# An antibody Fv against a cyanobacterial RCK C-terminal domain-containing protein

Target, an RCK C-terminal domain-containing protein from Cyanophyceae: MLGRSLADLARDPRFPQGTLIIGYQAHPHEDLIIPNGSTILEQGSTILAVTKPHLVRQLIDFFTWQYPTA

Starting Fv, numbered sequentially along each chain: VH: QVQLQESGPGLVAPSQSLSITCTVSGFSLSKYVLNWVRQPPGKGLEWLGMIFPLGTTEYNSALKSRLSISKDNSKSQVFLKMNSLHTDDTARYYCARSDNQPILYWGQGTTLTVSS VL: DIVLTQSPASLSASVGETVTITCRASGNIYNYLAWYQQKQGKSPQLLVYYANKLADGVPSRFSGSGSGTQYSLKINSLQPEDFGSYYCQHFYSPPLTFGGGTKLEIK

Modelled complex:
């Protein structure tokens, strides 16, 4: 699956407003970076996010749809 | 074996409400997206909405004000509710499971007739 | 919302012919497109997903192609069991709309 940029994902109406993606790690052996709007979020990567407790389920469901696993 | 089976009232009067139940077996509702799709007699497929593993829902934009999708994971049941029925809501209603986004498993569907 | 426009709405063809059905999206859907076959009185069945991948058990005479906003389903050497209705659906972003359908009839 080709990834989407952070800016593109943030414009998706289903992305929970009030959520910040503050870290991104493409592979387990790489450094965690601070992403920007042009950062491509690939399947199998790790993200670090801050959001409100009541939005956590929506955020997980959003990313599960974008990056489905077997 | 993955199975989905819809059950509903069959015949309902206009302005009343519809409640259809999808009972699933062979998989957990906590792990898969479930869709509702309808098909009026002799016409095409219309996506109604879906419910995600953790309970997030999405709806057909034109029908959103009349639709509610919910589920009970412990009973392996997904529910479709539709208010303010019209004769145009006469259709076969399917529940269906997505696998990595495309729909792979469909129930047989249940027919709803909306008539005076 | 992404609208899918399927054409033709109906098609008559003979056994052994090759037919092509098209699906046009109102915006880029990035190959997040499926094709379904529905025989009269039955539930739909998945034929193609991600624009060009054949679902398990689907005969190789079926193929999907396209990108961006234009997608096609091709059926080579039609068989009697291929007659029925065909639908495209996108799964790029909700609502996951279907095309209007194509009814394929024997000539």
């Amino acid at each position: 699956m080709l990834g989407r940029s952070l800016a593109d994902l943030a414009r998706d109406p289903r992305f929970p407003q009030g959520t910040l993606i503050i870290g991104y790690q493409a592979h387990p052996h790489e450094d965690l970076i601070i992403p920007n709007g042009s950062t491509i979020l690939e399947q199998g990567s790790t993200i670090l996010a801050v959001t409100k407790p009541h939005l956590v389920r929506q955020l997980i469901d959003f990313f599960t749809w974008q990056y489905p696993t077997a | 074996q993955v199975q989905l089976q819809e059950s509903g009232p069959g015949l309902v009067a206009p302005s009343q409400s519809l409640s259809i139940t999808c009972t699933v077996s062979g998989f957990s509702l906590s792990k898969y997206v479930l869709n509702w799709v309808r098909q009026p007699p002799g016409k095409g497929l219309e996506w109604l909405g879906m419910i995600f593993p953790l309970g997030t829902t999405e709806y057909n934009s034109a029908l959103k004000s009349r639709l509610s999708i919910s589920k009970d994971n412990s009973k392996s049941q997904v529910f479709l509710k539709m208010n303010s029925l019209h004769t145009d809501d006469t259709a076969r209603y399917y529940c269906a499971r997505s696998d990595n986004q495309p729909i792979l498993y469909w129930g047989q569907g249940t027919t709803l007739t909306v008539s005076s | 919302d992404i609208v899918l426009t399927q054409s033709p709405a109906s098609l008559s063809a003979s056994v052994g012919e090759t037919v092509t059905i098209t699906c046009r999206a109102s915006g880029n859907i990035y190959n997040y497109l499926a094709w379904y076959q529905q025989k009269q009185g039955k539930s739909p069945q998945l034929l193609v997903y991600y624009a060009n991948k054949l679902a398990d058990g689907v005969p190789s005479r079926f193929s999907g192609s396209g990108s961006g906003t234009q997608y096609s389903l091709k059926i080579n050497s039609l068989q009697p069991e291929d007659f029925g209705s065909y639908y495209c659906q996108h799964f790029y972003s909700p609502p996951l709309t279907f095309g209007g359908g194509t009814k394929l009839e024997i000539k």

The structures here are modeled, and every effect on binding is a prediction drawn from them rather than a measurement.

## CDR-H2 and CDR-L3

The starting design is the initial reference. Heavy F52→Q replaces a CDR-H2 ring that rests against target D61 and W65, both in a helix. The mutant is predicted to bind the target less avidly than the reference. The model cannot place Q52 reliably, so its contacts are unknown. A flexible, polar amide is plausibly a poor substitute for a hydrophobic ring next to a tryptophan. F52 stays.

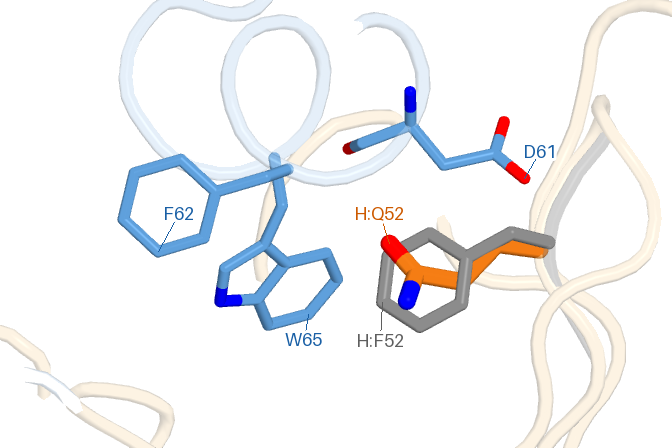
Heavy F52→Q, laid onto the reference pose near target D61, F62 and W65, with the old side chain gray, the new one orange and target residues blue. Here and below, any dashes link polar atoms that lie close in one sampled model; the text follows the consensus of the predictions, so the two can differ.

Light Y92→H changes a CDR-L3 tyrosine that lies against target R4. Against the reference, this mutant ties on predicted affinity. The position of H92 is uncertain, but the tie suggests that a smaller, more polar ring serves about as well here. The mutation is not kept.

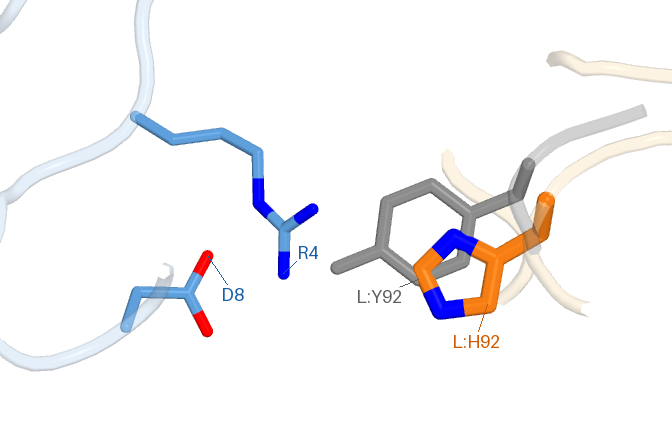
Light Y92→H, with target R4 and D8.

Light Y92→Q takes away the ring that meets target R4 altogether. Predicted binding stays about level. Q92 has no dependable placement either. Taken together, the two substitutions suggest that the tyrosine's contact with R4 contributes little, and the reference is unchanged.

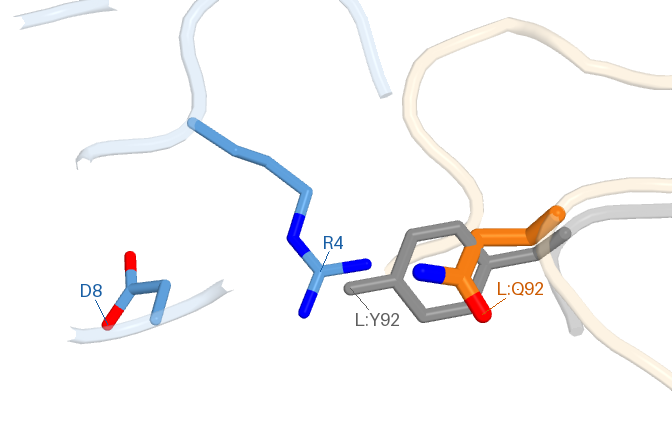
Light Y92→Q, with target R4 and D8.

Heavy F52→L puts an aliphatic side chain in place of the ring that touches target D61 and W65. In the prediction, this does essentially nothing to binding. L52 still packs against D61 but no longer reaches W65. Since leucine is tolerated where glutamine is not, hydrophobic character may matter more than aromaticity. The reference keeps F52.

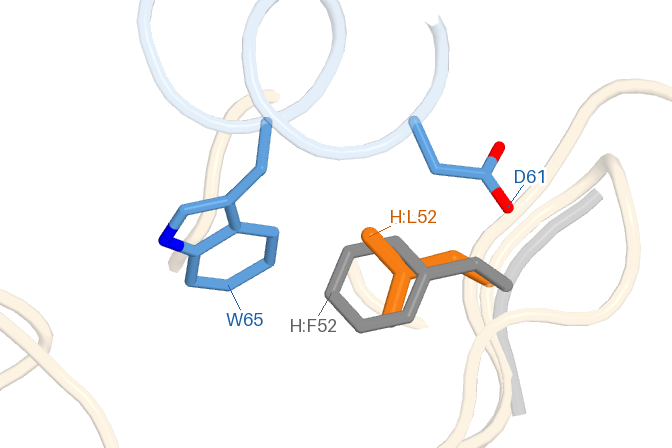
Heavy F52→L, with target D61 and W65.

## The heavy-chain loops around target W65 and the C-terminal tail

Heavy Q101→R alters a CDR-H3 residue that lies against target W65 and hydrogen bonds to its backbone. This mutant is predicted to bind more avidly than the reference. R101 preserves both interactions. Next door, heavy N100 gains a hydrogen bond to the backbone of target T69, while heavy V33 loses touch with W65. Arginine offers a long stem for packing and several hydrogen-bond donors, and it may help the loop settle against the target's tail, although its own contacts do not account for the gain. The mutant becomes the reference.

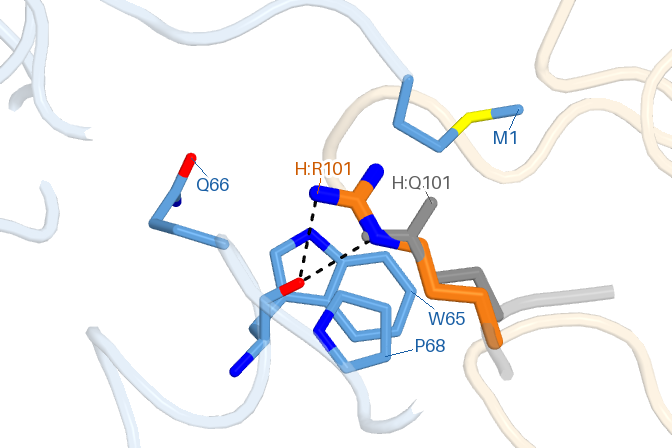
Heavy Q101→R, with target M1, W65, Q66 and P68.

Heavy F52→Y adds a hydroxyl to the ring beside target D61 and W65. The mutant and the reference come out about even on predicted affinity. Y52 touches the same two residues and forms no new hydrogen bond, so the ring appears to do the same job with or without the hydroxyl. The mutation is not carried forward.

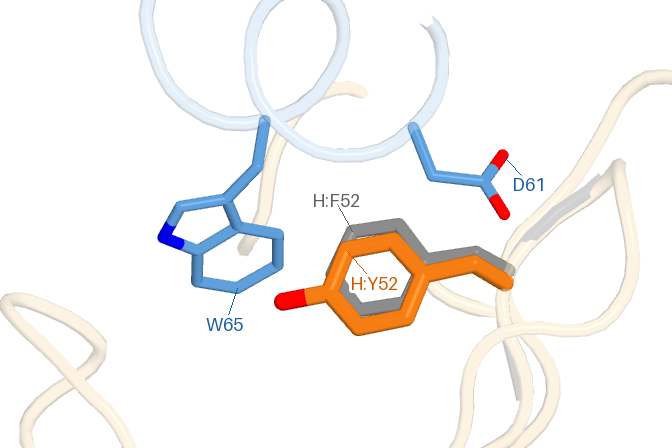
Heavy F52→Y, with target D61 and W65.

Heavy N100→R lengthens a CDR-H3 residue that packs against target P68 and hydrogen bonds to the backbone of T69. With this mutation, predicted binding rises sharply. R100 retains both contacts, adds packing against target A70, and forms a backbone-to-backbone hydrogen bond with it. Heavy Y32 also comes to rest on A70, and heavy P53 on target T64. The likely benefit is a more extensive hold on the tail, whose exposed backbone offers polar partners for the loop. R100 joins R101 in the reference.

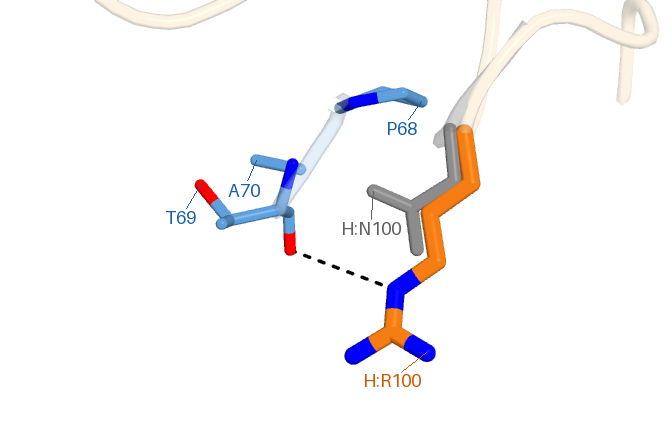
Heavy N100→R, with target P68, T69 and A70.

Heavy D99→E adds a methylene to a CDR-H3 residue that only grazes target A70. The modeled effect is to improve binding over the reference. E99 has the same charge and makes equally marginal contact with A70, so the contacts leave this gain unexplained. E99 is carried forward.

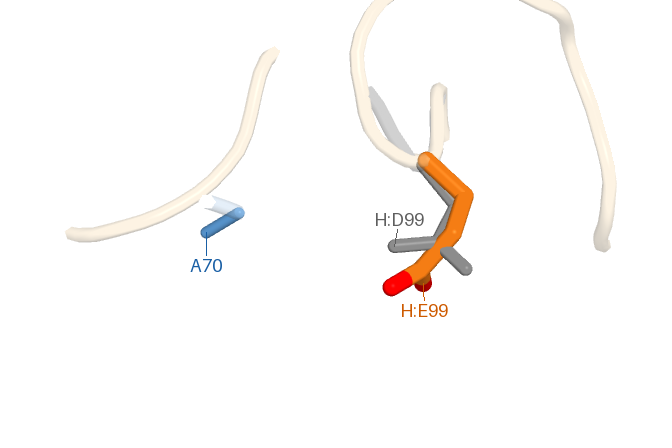
Heavy D99→E, with target A70.

## Contacts with the target's N-terminal region

Heavy E58→D shortens a CDR-H2 side chain that, in the current reference, packs against target R14 and forms a salt bridge with it. The mutant is expected to bind far less avidly than the reference. D58 keeps both the packing and the salt bridge, but the pose of the complex shifts. Heavy F52 now touches R14, heavy T56 hydrogen bonds to it, and heavy V33 regains target W65. In exchange, T56 stops packing against target D61, and heavy R100 loses both its packing and its backbone hydrogen bond with target A70.

One reading is that the shorter acid can reach R14 only by moving the Fv, at a cost to contacts elsewhere. A conserved charge and a surviving salt bridge do not make a mutation harmless. E58 stays.

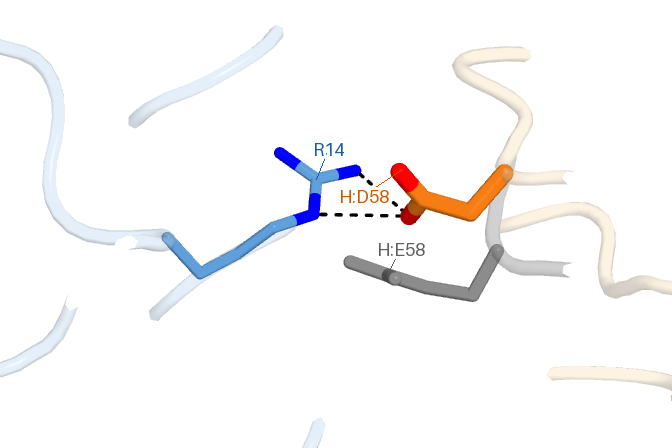
Heavy E58→D, with target R14.

Light Y32→E puts an acid in place of a CDR-L1 tyrosine that lies against target M1 and hydrogen bonds to the backbone of L2. Against the reference, the mutant loses heavily on predicted affinity. E32 still touches M1, but the hydrogen bond is gone. Light Y50 also loses M1, heavy P53 loses target T64, and heavy R100 loses its backbone hydrogen bond with target A70. A carboxylate has neither the ring's broad surface for meeting methionine nor the hydroxyl's ability to donate a hydrogen bond, which may explain why the interface loosens. The tyrosine is retained.

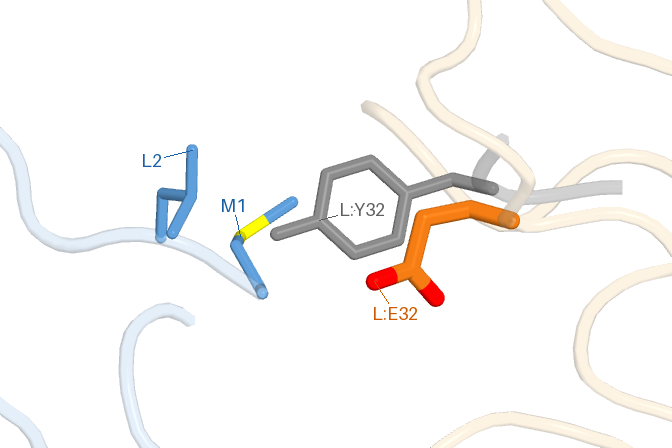
Light Y32→E, with target M1 and L2.

## CDR-H3 and CDR-H2 along the target's C-terminal segment

Heavy R100→N restores the original asparagine, now with E99 beside it. In the reference, R100 runs along target P68, T69 and A70 and makes a backbone-to-backbone hydrogen bond with A70. Given the reversion, predicted binding drops steeply. N100 packs against P68 and hydrogen bonds to the T69 backbone but does not reach A70. Heavy Y32 loses A70 too, and heavy R101 loses a contact it has by now acquired with target M1. This mirrors the forward mutation and supports the idea that the longer side chain helps secure the tail. R100 stays.

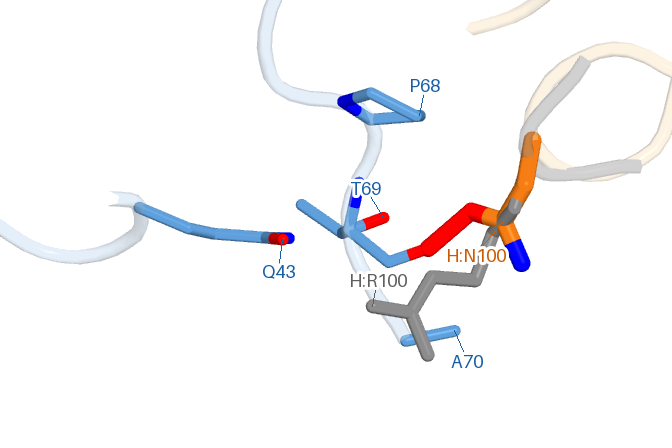
Heavy R100→N, with target Q43, P68, T69 and A70.

Heavy R101→S trims the side chain that touches target M1 and W65 and hydrogen bonds to the W65 backbone. The expected result is a large reduction in binding relative to the reference. The model gives no trustworthy placement for S101. Serine is probably too short to make the contacts with W65 that both glutamine and arginine manage. R101 is retained.

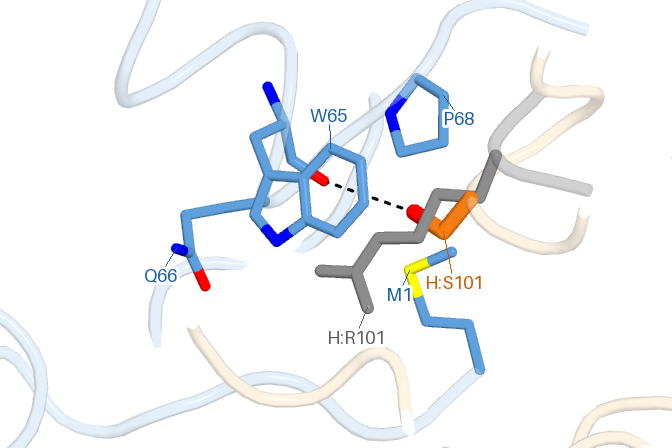
Heavy R101→S, with target M1, W65, Q66 and P68.

Heavy F52→L is now made in a reference carrying E99, R100 and R101, where F52 still rests on target D61 and W65. This mutant is predicted to bind more avidly than the reference. As before, L52 touches only D61. Heavy P53 also loses target T64, and light P94 loses W65, so the contacts offer no explanation for the improvement. The same mutation is neutral in the starting design, which suggests that its value depends on the altered CDR-H3. L52 enters the reference.

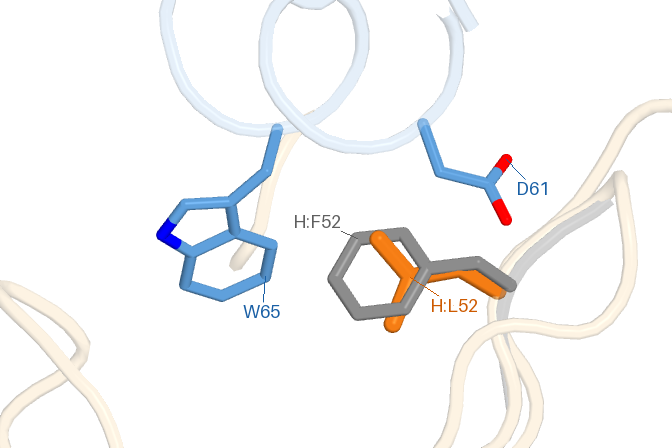
Heavy F52→L in the Fv with the altered CDR-H3, with target D61 and W65.

Heavy L52→S swaps the leucine lying against target D61 for a small polar residue. Compared with the reference, the mutant falls far behind on predicted affinity. Where S52 sits is uncertain. The series at this position points to a need for nonpolar bulk, which phenylalanine, tyrosine and leucine supply and glutamine and serine do not. L52 stays.

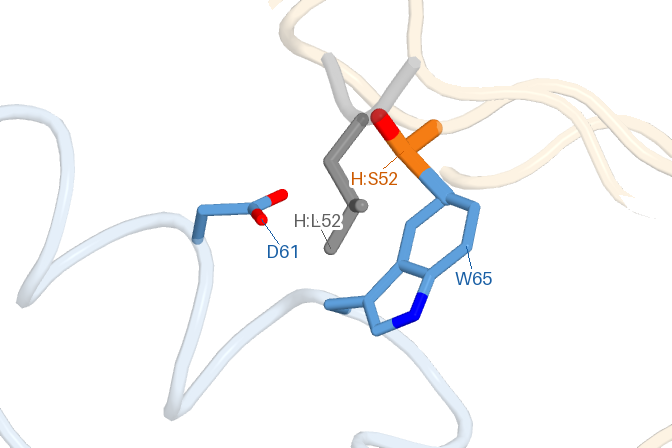
Heavy L52→S, with target D61 and W65.

Heavy R100→M substitutes a long, uncharged side chain for the arginine that packs along target P68, T69 and A70 and hydrogen bonds to the backbones of the last two. Modeled binding drops with this mutation. M100 keeps the packing against all three residues but neither hydrogen bond, and heavy Y32 loses A70. Length appears to supply only part of what arginine offers, with its polar, charged end probably supplying the rest. The reference keeps R100.

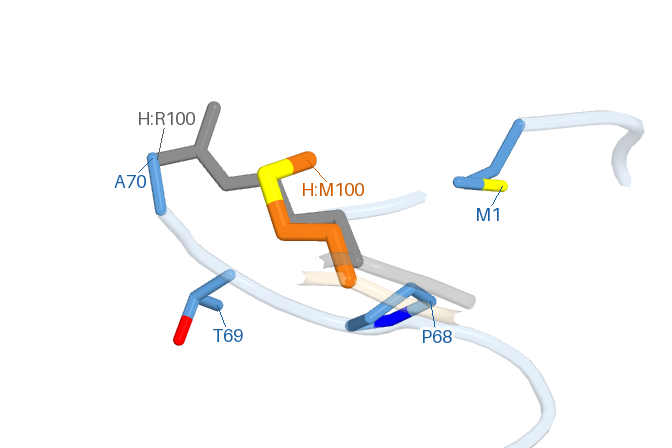
Heavy R100→M, with target M1, P68, T69 and A70.

## The whole interface

The best design carries heavy F52→L, D99→E, N100→R and Q101→R, with the light chain unchanged. It is predicted to bind far better than the starting Fv, and its interface is modeled with confidence.

Final Fv: VH: QVQLQESGPGLVAPSQSLSITCTVSGFSLSKYVLNWVRQPPGKGLEWLGMILPLGTTEYNSALKSRLSISKDNSKSQVFLKMNSLHTDDTARYYCARSERRPILYWGQGTTLTVSS VL: DIVLTQSPASLSASVGETVTITCRASGNIYNYLAWYQQKQGKSPQLLVYYANKLADGVPSRFSGSGSGTQYSLKINSLQPEDFGSYYCQHFYSPPLTFGGGTKLEIK

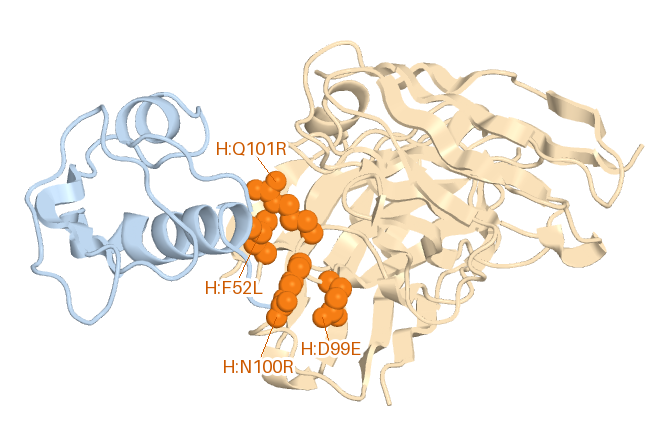
The final complex, with the target pale blue, the Fv pale orange and the side chains that differ from the start shown as orange spheres.

The predictions favor a binder that holds the target's C-terminal helix, the tail beyond it and the N-terminal region together. On the helix, heavy L54, G55 and T56 hydrogen bond to target D61, while heavy M50 and light L96 pack against target W65, though none of these is tested by mutation. Heavy 52 needs hydrophobic bulk, with leucine preferred once CDR-H3 is altered.

In CDR-H3, the predictions favor arginine at heavy 100, to follow target P68 through A70 and hydrogen bond to the backbone, and at heavy 101, to engage target W65 and M1. Glutamate is preferred to aspartate at heavy 99 for reasons that remain unclear. Toward the target's N-terminus, heavy 58 does best with glutamate's reach to target R14, and light 32 with a tyrosine against target M1 and L2. Light 92 tolerates both substitutions tried.

The changes to avoid, by these predictions, are glutamine or serine at heavy 52, short side chains at heavy 100 and 101, a purely hydrophobic replacement at heavy 100, a shortened acid at heavy 58, and an acid in place of the ring at light 32.